The target is a STAS domain-containing protein from Pseudonocardia.

Target sequence: MDDRDAKVVALPSLREYPGGTPLELRAVRPVPWLALLLMAGEIDLTNCFEMGSWVESHAADRVVVDLTCVELLAACGARRLAEAQETFRRRGSEMRVVVSGDPLQEQLLRVVGSFDLHGSVASACRER

Starting antibody Fv, numbered sequentially along each chain: VH: EVQLVESGGGLVQPGGSLRLSCAASGFTISSYPMSWVRQAPGKGLEWVATIKGRAGRTYYLDSVKGRFTISRDSSKNTLYLQMNSLRAEDTAVYYCAPDPNFQHGYWGQGTLVTVSS VL: DIQMTQSPSSLSASVGDRVTITCKASQNIEIVLAWYQQKPGKAPKTLIFLANNLQTGVPSRFSGSGSGTDFTLTISSLQPEDFATYFCLQSYSHPYTFGQGTKVEIK

Folding the sequences together gives this model.
């Protein structure tokens, strides 16, 4: 009953600004070597630390972070993802990021880190 | 290319009203966090208002709360600042920019508001 | 409200000098601080965000450091185009507040 990989979980986010869109996080494992981390809503100062910790808690040869349903990404969130990517690199894993197509989101990610950006989940999950 | 262009400034008497516009291109303003920042002549910068999220959550500097309204029109890709009950101390150049927690690289060129009798 | 105090209020320096500007927050703002450059008659330009992240197109002679309450902007070798006023901004909590500015004049 508490298989976190199988359900959508609104992680405890510390909301300092009432009325914000909740950040919903879900992990799935299409195959044993791949963790697909799905995010929806807003990533801001109230939740970016816990989001980053949640990302880092997943172990797989490849971790794909899917931002396609992230409506707003704060700079602190992009920085936490860059830190998570470095953590995965040190563990011998790779991280890929699927972008929403928002040019401001892509620009922020490029300024903050050297991410492997993909336009679709299919592209990010493709072997090579 | 992202561009922000302000308009609607001018000379207005105390107690009057103006609506500032900030036309955005190169991205969809919609639910994106946006702010107004002002600078009185010869003075520093002051953050005035922010709107963010799909629900349009707003925050205002205390001295303008109740007098100014930040809003946006998705069909025109435009941010607005409705300024009512204007006072001499509201005289400033007004800039639009994304909320600094979400984007940093774009500012409008500013529009001057002068409140004087 | 969080007050941001910049030091110095103004300075004169020669081309090639190392310039240091400090910004002190009245409360802990973690790393949620940005630096802006403004030239007369122009909109501010973002130099640095999250204390030490350089914005696209900003020369590498600019750097930022600090966390908590004490922050520093450094220009390692001042150039003629760096004559400007510099502002820090905290966006850790509302209301967002700027420092009062530091005017850098070239000697």
């Amino acid at each position: 009953m508490d298989d976190r990989d199988a359900k959508v979980v609104a992680l405890p986010s510390l909301r300092e600004y009432p009325g914000g869109t909740p950040l919903e996080l879900r992990a799935v494992r299409p195959v044993p070597w791949l963790a697909l981390l799905l995010m929806a809503g807003e990533i801001d100062l109230t939740n970016c630390f816990e989001m980053g910790s949640w990302v880092e808690s997943h172990a797989a040869d490849r971790v794909v972070v899917d931002l396609t349903c992230v409506e707003l990404l704060a700079a602190c969130g992009a920085r936490r993802l860059a830190e998570a990517q470095e953590t995965f690199r040190r563990r011998g894993s790779e991280m890929r990021v699927v972008v929403s197509g928002d040019p401001l989101q892509e620009q922020l990610l490029r300024v903050v880190g050297s991410f492997d950006l993909h336009g679709s989940v299919a592209s990010a999950c493709r072997e090579r | 290319e992202v561009q922000l262009v302000e308009s609607g400034g001018g000379l207005v008497q105390p107690g009057g009203s103006l609506r500032l516009s900030c036309a955005a291109s190169g991205f969809t303003i919609s639910s994106y966090p946006m702010s107004w920042v002002r600078q009185a002549p010869g003075k520093g910068l002051e953050w005035v208002a922010t709107i963010k999220g799909r629900a349009g959550r707003t925050y205002y500097l205390d001295s303008v709360k109740g007098r100014f309204t930040i809003s946006r029109d998705s069909s025109k890709n435009t941010l607005y600042l409705q300024m009512n009950s204007l006072r001499a101390e509201d005289t400033a150049v007004y800039y639009c920019a994304p909320d600094p927690n979400f984007q940093h690289g774009y500012w409008g060129q500013g529009t001057l508001v002068t409140v004087s009798s | 409200d969080i007050q941001m105090t910049q030091s110095p209020s103004s300075l004169s320096a020669s081309v090639g000098d190392r310039v240091t500007i400090t910004c002190k927050a009245s409360q802990n703002i973690e790393i949620v601080l940005a630096w802006y450059q403004q030239k007369p008659g122009k909109a501010p330009k973002t130099l640095i965000f999250l204390a030490n992240n350089l914005q696209t197109g900003v020369p590498s002679r600019f750097s930022g450091s600090g966390s908590g309450t004490d922050f520093t902007l450094t220009i390692s070798s001042l150039q003629p185009e760096d004559f400007a006023t510099y502002f820090c901004l905290q966006s850790y909590s509302h209301p967002y507040t700027f420092g009062q500015g530091t005017k850098v004049e070239i000697k």

All structures and binding effects described here were computed, and none was measured.

Once heavy-chain S31T and N101P were in the sequence, predicted affinity was far lower than for the starting design, the initial reference. S31 had only grazed target L72, but N101 had rested against target L45 and made a backbone hydrogen bond with A75. The variant could not be placed reliably on the target. Proline lacks an amide hydrogen and restricts the backbone, so it may have disturbed that bond.

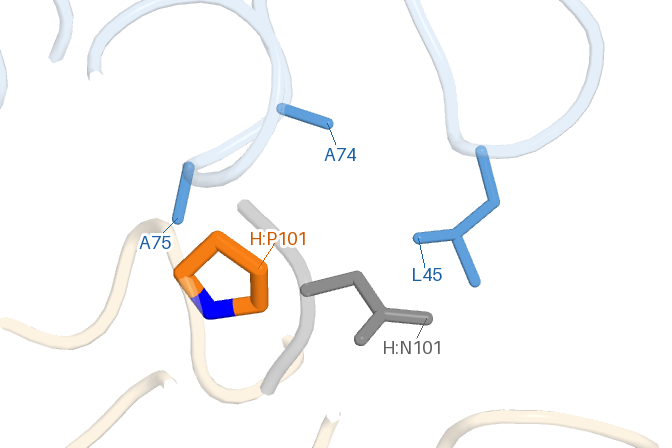
Heavy-chain N101P overlaid on the reference pose near target L45, A74 and A75, with the old side chain gray, the new one orange and target residues blue. Dashes in these pictures mark polar contacts in a single prediction; a bond that most other predictions lack is treated as absent in the text.

Introducing heavy-chain H104M and light-chain N52Y sharply lowered predicted affinity. H104 had been marginal, at target A75, whereas N52 had hydrogen-bonded to target R79. No dependable binding geometry emerged. A bulky tyrosine may have been unable to reproduce the small amide's bond, though the methionine could also have contributed.

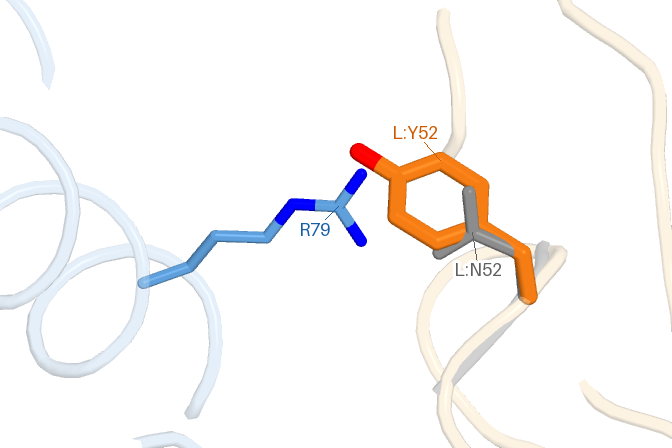
Light-chain N52Y overlaid on the reference pose beside target R79.

Computationally, the design carrying heavy-chain S31D, Y32K and Y106S with light-chain N53L bound much less favorably than the reference. The binder shifted, and K32 formed a salt bridge with target D102 in place of the tyrosine's packing against L72 and L104. Hydrogen bonds from heavy-chain Y106 to target Q107 and from light-chain N53 to R79 disappeared, while D31 stayed peripheral. The new charge pair apparently could not repay the losses.

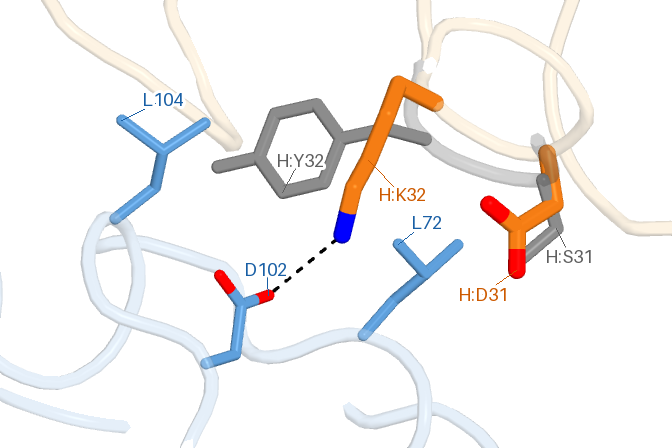
Heavy-chain Y32K and S31D near target L72, D102 and L104.

With heavy-chain F27Y and light-chain F49Y, L50F and S91Y, predicted binding went down steeply. F27 had lain against target L104, F49 against A75, V111 and V112, and L50 against A75 and R79; S91 had skimmed L45. The new arrangement was uncertain. Adding hydroxyls and bulk to largely nonpolar contacts plausibly caused crowding or buried unpaired polar groups.

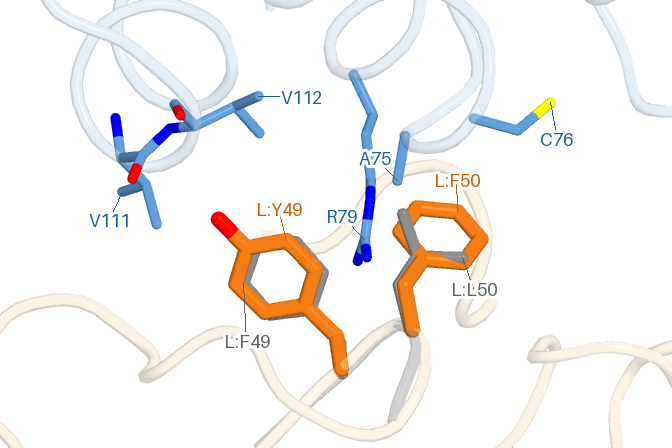
Light-chain L50F and F49Y overlaid on the reference pose near target A75, R79, V111 and V112.

Applied to the reference, heavy-chain Y106K and light-chain I31Y favored predicted binding, and this design became the new reference. K106 gave up the tyrosine's packing and hydrogen bond with target Q107, so those contacts were evidently dispensable. Y31 lay against target R79, as isoleucine had, and an aromatic face can suit arginine's flat, charged group. Heavy-chain Y32 also gained packing and a hydrogen bond with target D102. Neither substitution could be credited separately.

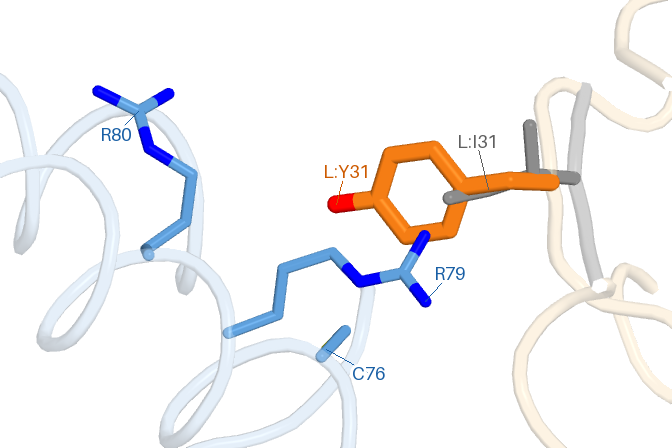
Light-chain I31Y near target C76, R79 and R80.

Heavy-chain N101I with light-chain L50E, N53F and Q55Y made predicted binding weaker. I101 kept the backbone bond to target A75 and added packing against A74. E50 gained a salt bridge to target R79 and a hydrogen bond to the C76 backbone. F53 traded its R79 hydrogen bond for packing against R79 and V112, and Y55 lost a faint V111 contact. In the heavy chain, H104 reached target L104, but Q103 left it and Y32 stopped packing against D102. These losses, or the cost of stripping water from glutamate, may have outweighed the gains.

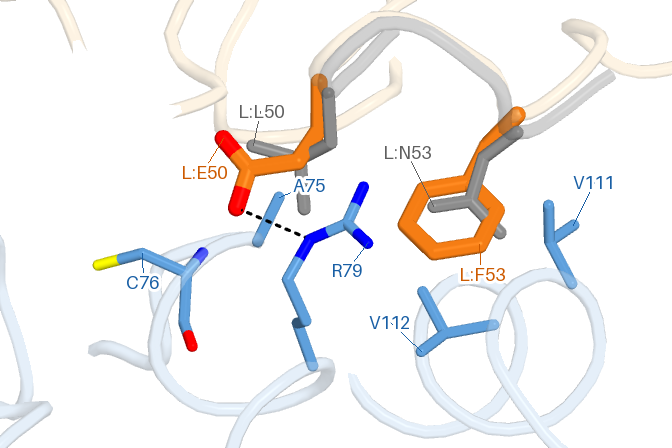
Light-chain L50E and N53F near target A75, C76, R79 and V112.

Once heavy-chain P33V and light-chain Y31I, V32E and P95S were in place, predicted affinity was much lower. E32 left the valine's nonpolar partner, target L45, for A75 and the C76 backbone. I31 still met R79, and S95 remained outside the interface. The binder moved and picked up contacts with target T21, E71 and Q107, but heavy-chain V33 and Y32 loosened from L72, Y32 from D102, and F27 from L104. Losing that largely hydrophobic packing probably mattered more.

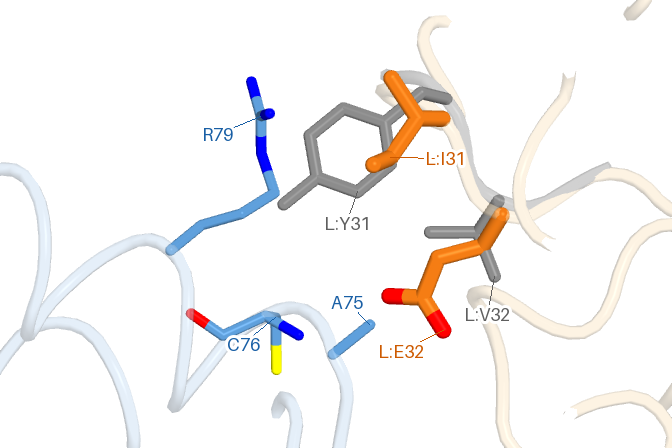
Light-chain V32E and Y31I near target A75, C76 and R79, with the old binder laid onto the new pose.

Introducing heavy-chain Y32I and light-chain Y92S greatly reduced predicted affinity. Y92 had only brushed target L45, whereas Y32 had spanned L72, D102 and L104 and hydrogen-bonded to D102. The variant had no trustworthy placement. Isoleucine is hydrophobic but lacks tyrosine's reach and hydroxyl, making it the likelier cause.

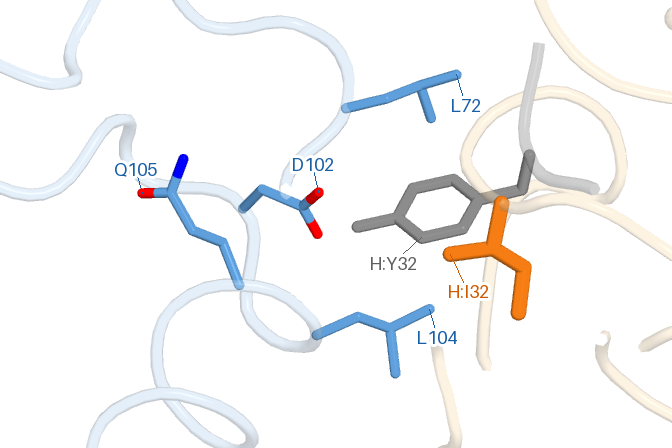
Heavy-chain Y32I overlaid on the reference pose near target L72, D102 and L104.

In the computation, the design carrying heavy-chain F27L and Y32I bound far less well than the reference. Both rings had touched target L104, and without them the binding geometry was unresolved. Y32I had now accompanied large losses with different partners, suggesting that this patch needed more than hydrophobicity alone.

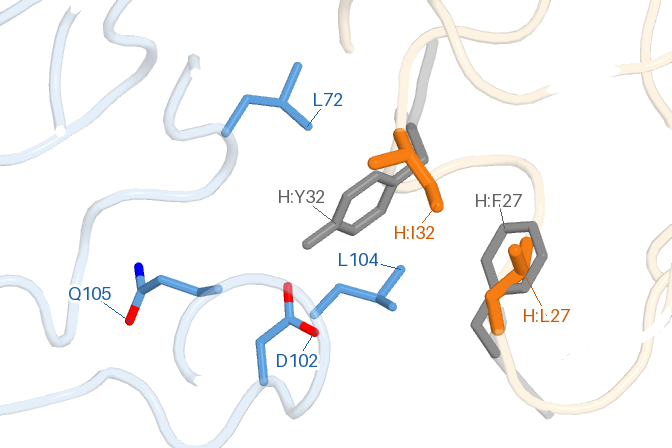
Heavy-chain Y32I and F27L overlaid on the reference pose near target L72, D102 and L104.

With heavy-chain F27Y and light-chain V32Y, predicted binding fell a long way. The original residues had made nonpolar contacts with target L104 and L45, respectively, and the new contacts could not be established. Each substitution added size and a hydroxyl, which either leucine's surroundings may have accommodated poorly.

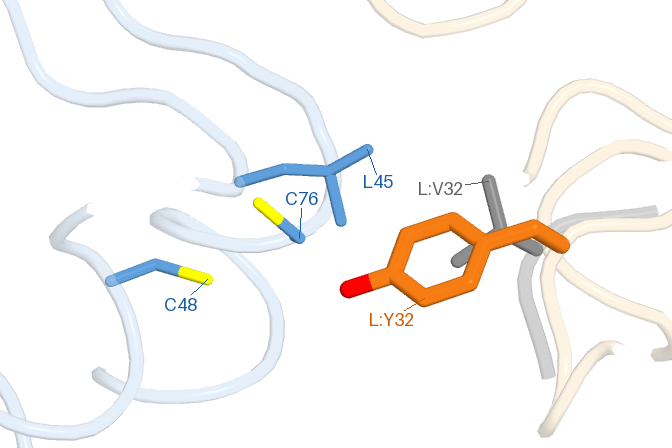
Light-chain V32Y near target L45, C48 and C76.

Applied together, heavy-chain R57P and H104Q and light-chain L54T and T56L favored predicted binding, and all were carried into the next reference. P57 dropped the arginine's fleeting contacts with target G19 and G20. Q104 still grazed A75 and L108, T54 still grazed V111, and L56 brushed Q107 as well as V111. Heavy-chain F102 lost its packing against target L73. These mostly peripheral changes did not explain the gain.

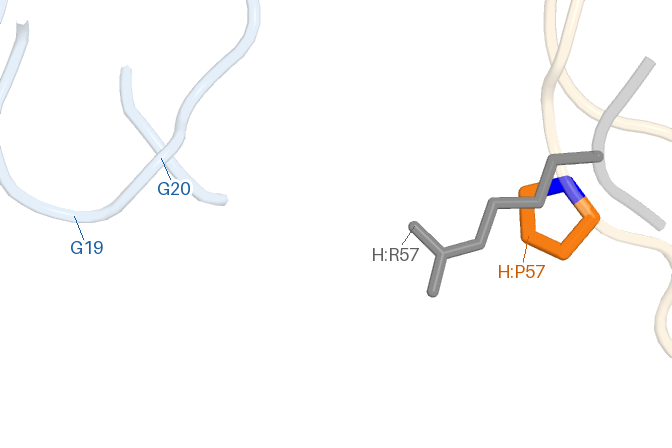
Heavy-chain R57P near target G19 and G20.

Heavy-chain P33F and light-chain N53D made predicted binding much weaker. F33 kept the contact with target L72 and reached Y17, while D53 turned a hydrogen bond with R79 into a salt bridge. Heavy-chain K52 paired with target E42, and light-chain H94 met E16 and Y17, but light-chain Y31 lost R79. That loss, or removing proline's backbone restraint, may have cost more than the additions returned.

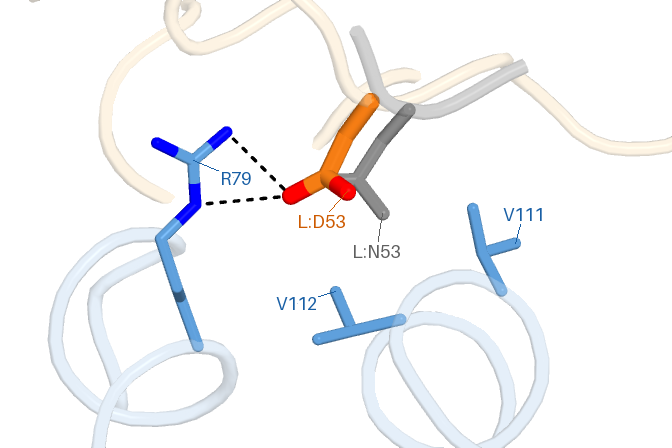
Light-chain N53D near target R79, V111 and V112.

Once light-chain Y31W and L50V were in the sequence, predicted affinity was far lower. W31 touched target C76 as well as R79, and V50 retained the leucine's contacts with A75 and R79. However, light-chain N52 and N53 both lost their hydrogen bonds to R79. Reshaping the residues around this arginine probably disturbed its alignment with the asparagines.

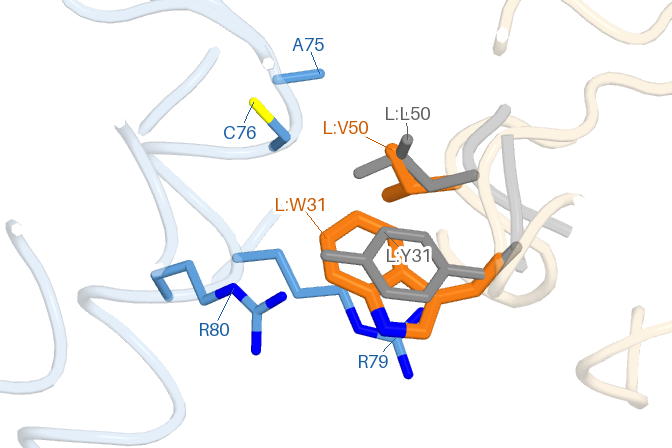
Light-chain L50V and Y31W near target A75, C76 and R79.

Introducing heavy-chain F27A and G53R with light-chain L50Y and S91L lowered predicted affinity greatly, and left the binder's position uncertain. Alanine removed the ring that had met target L104. The other substitutions added bulk where G53 had skimmed target E42, L50 had fitted against A75 and R79, and S91 had skimmed L45. Lost packing and crowding were both plausible causes.

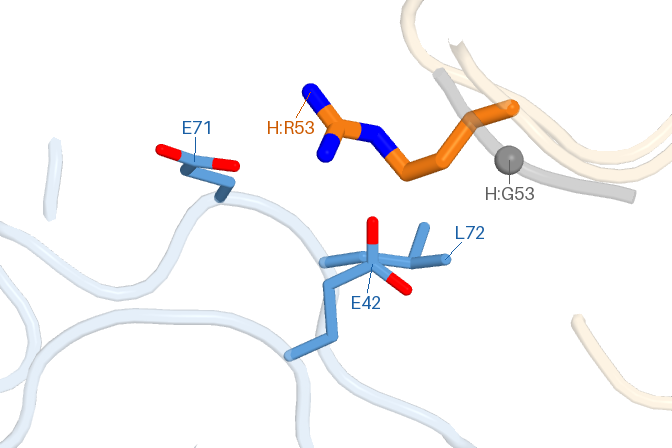
Heavy-chain G53R overlaid on the reference pose near target E42, E71 and L72.

Computationally, the design carrying heavy-chain N101I and light-chain N52Q bound far less favorably than the reference. N101 had bonded through its backbone to target A75, and N52 had hydrogen-bonded to R79; no reliable complex emerged. Because I101 had preserved its backbone bond in an earlier design, suspicion fell more on glutamine, which keeps the amide but lengthens its reach.

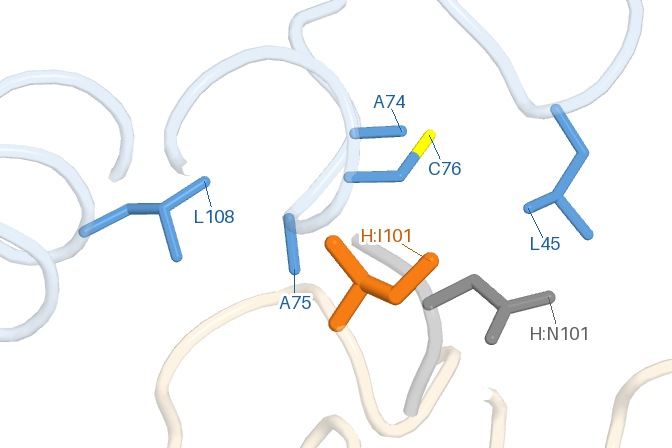
Heavy-chain N101I overlaid on the reference pose near target L45, A74 and A75.

The best design carried heavy-chain R57P, H104Q and Y106K and light-chain I31Y, L54T and T56L. It was predicted to bind far better than the start, with a confidently modelled interface.

Final sequence: VH: EVQLVESGGGLVQPGGSLRLSCAASGFTISSYPMSWVRQAPGKGLEWVATIKGRAGPTYYLDSVKGRFTISRDSSKNTLYLQMNSLRAEDTAVYYCAPDPNFQQGKWGQGTLVTVSS VL: DIQMTQSPSSLSASVGDRVTITCKASQNIEYVLAWYQQKPGKAPKTLIFLANNTQLGVPSRFSGSGSGTDFTLTISSLQPEDFATYFCLQSYSHPYTFGQGTKVEIK

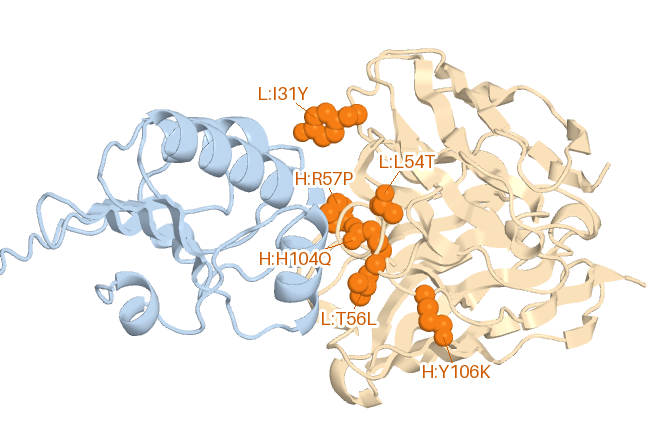
The whole final complex, with the target pale blue, the binder pale orange and side chains that differ from the start as orange spheres.

Substitutions were always made in groups, so the preferences at individual positions remained inferences. Around target L72, D102 and L104, the predictions favored the heavy-chain rings of F27 and Y32, with the tyrosine also hydrogen-bonding to D102, and compact P33 against L72. Heavy-chain F102 covered target D44, L72 and A74, Q103 lay against L104, and N101 supplied a backbone bond to A75.

In the light chain, the predictions favored nonpolar V32 against target L45 and F49 against A75, L108, V111 and V112. Target R79 was best served by packing from Y31 and L50 together with hydrogen bonds from the short, neutral amides of N52 and N53. The changes to avoid were removing the central aromatic rings, adding bulk at light-chain 32, 49, 50 or 52, and trading established contacts for salt bridges. The predictions favored keeping this core and varying its rim.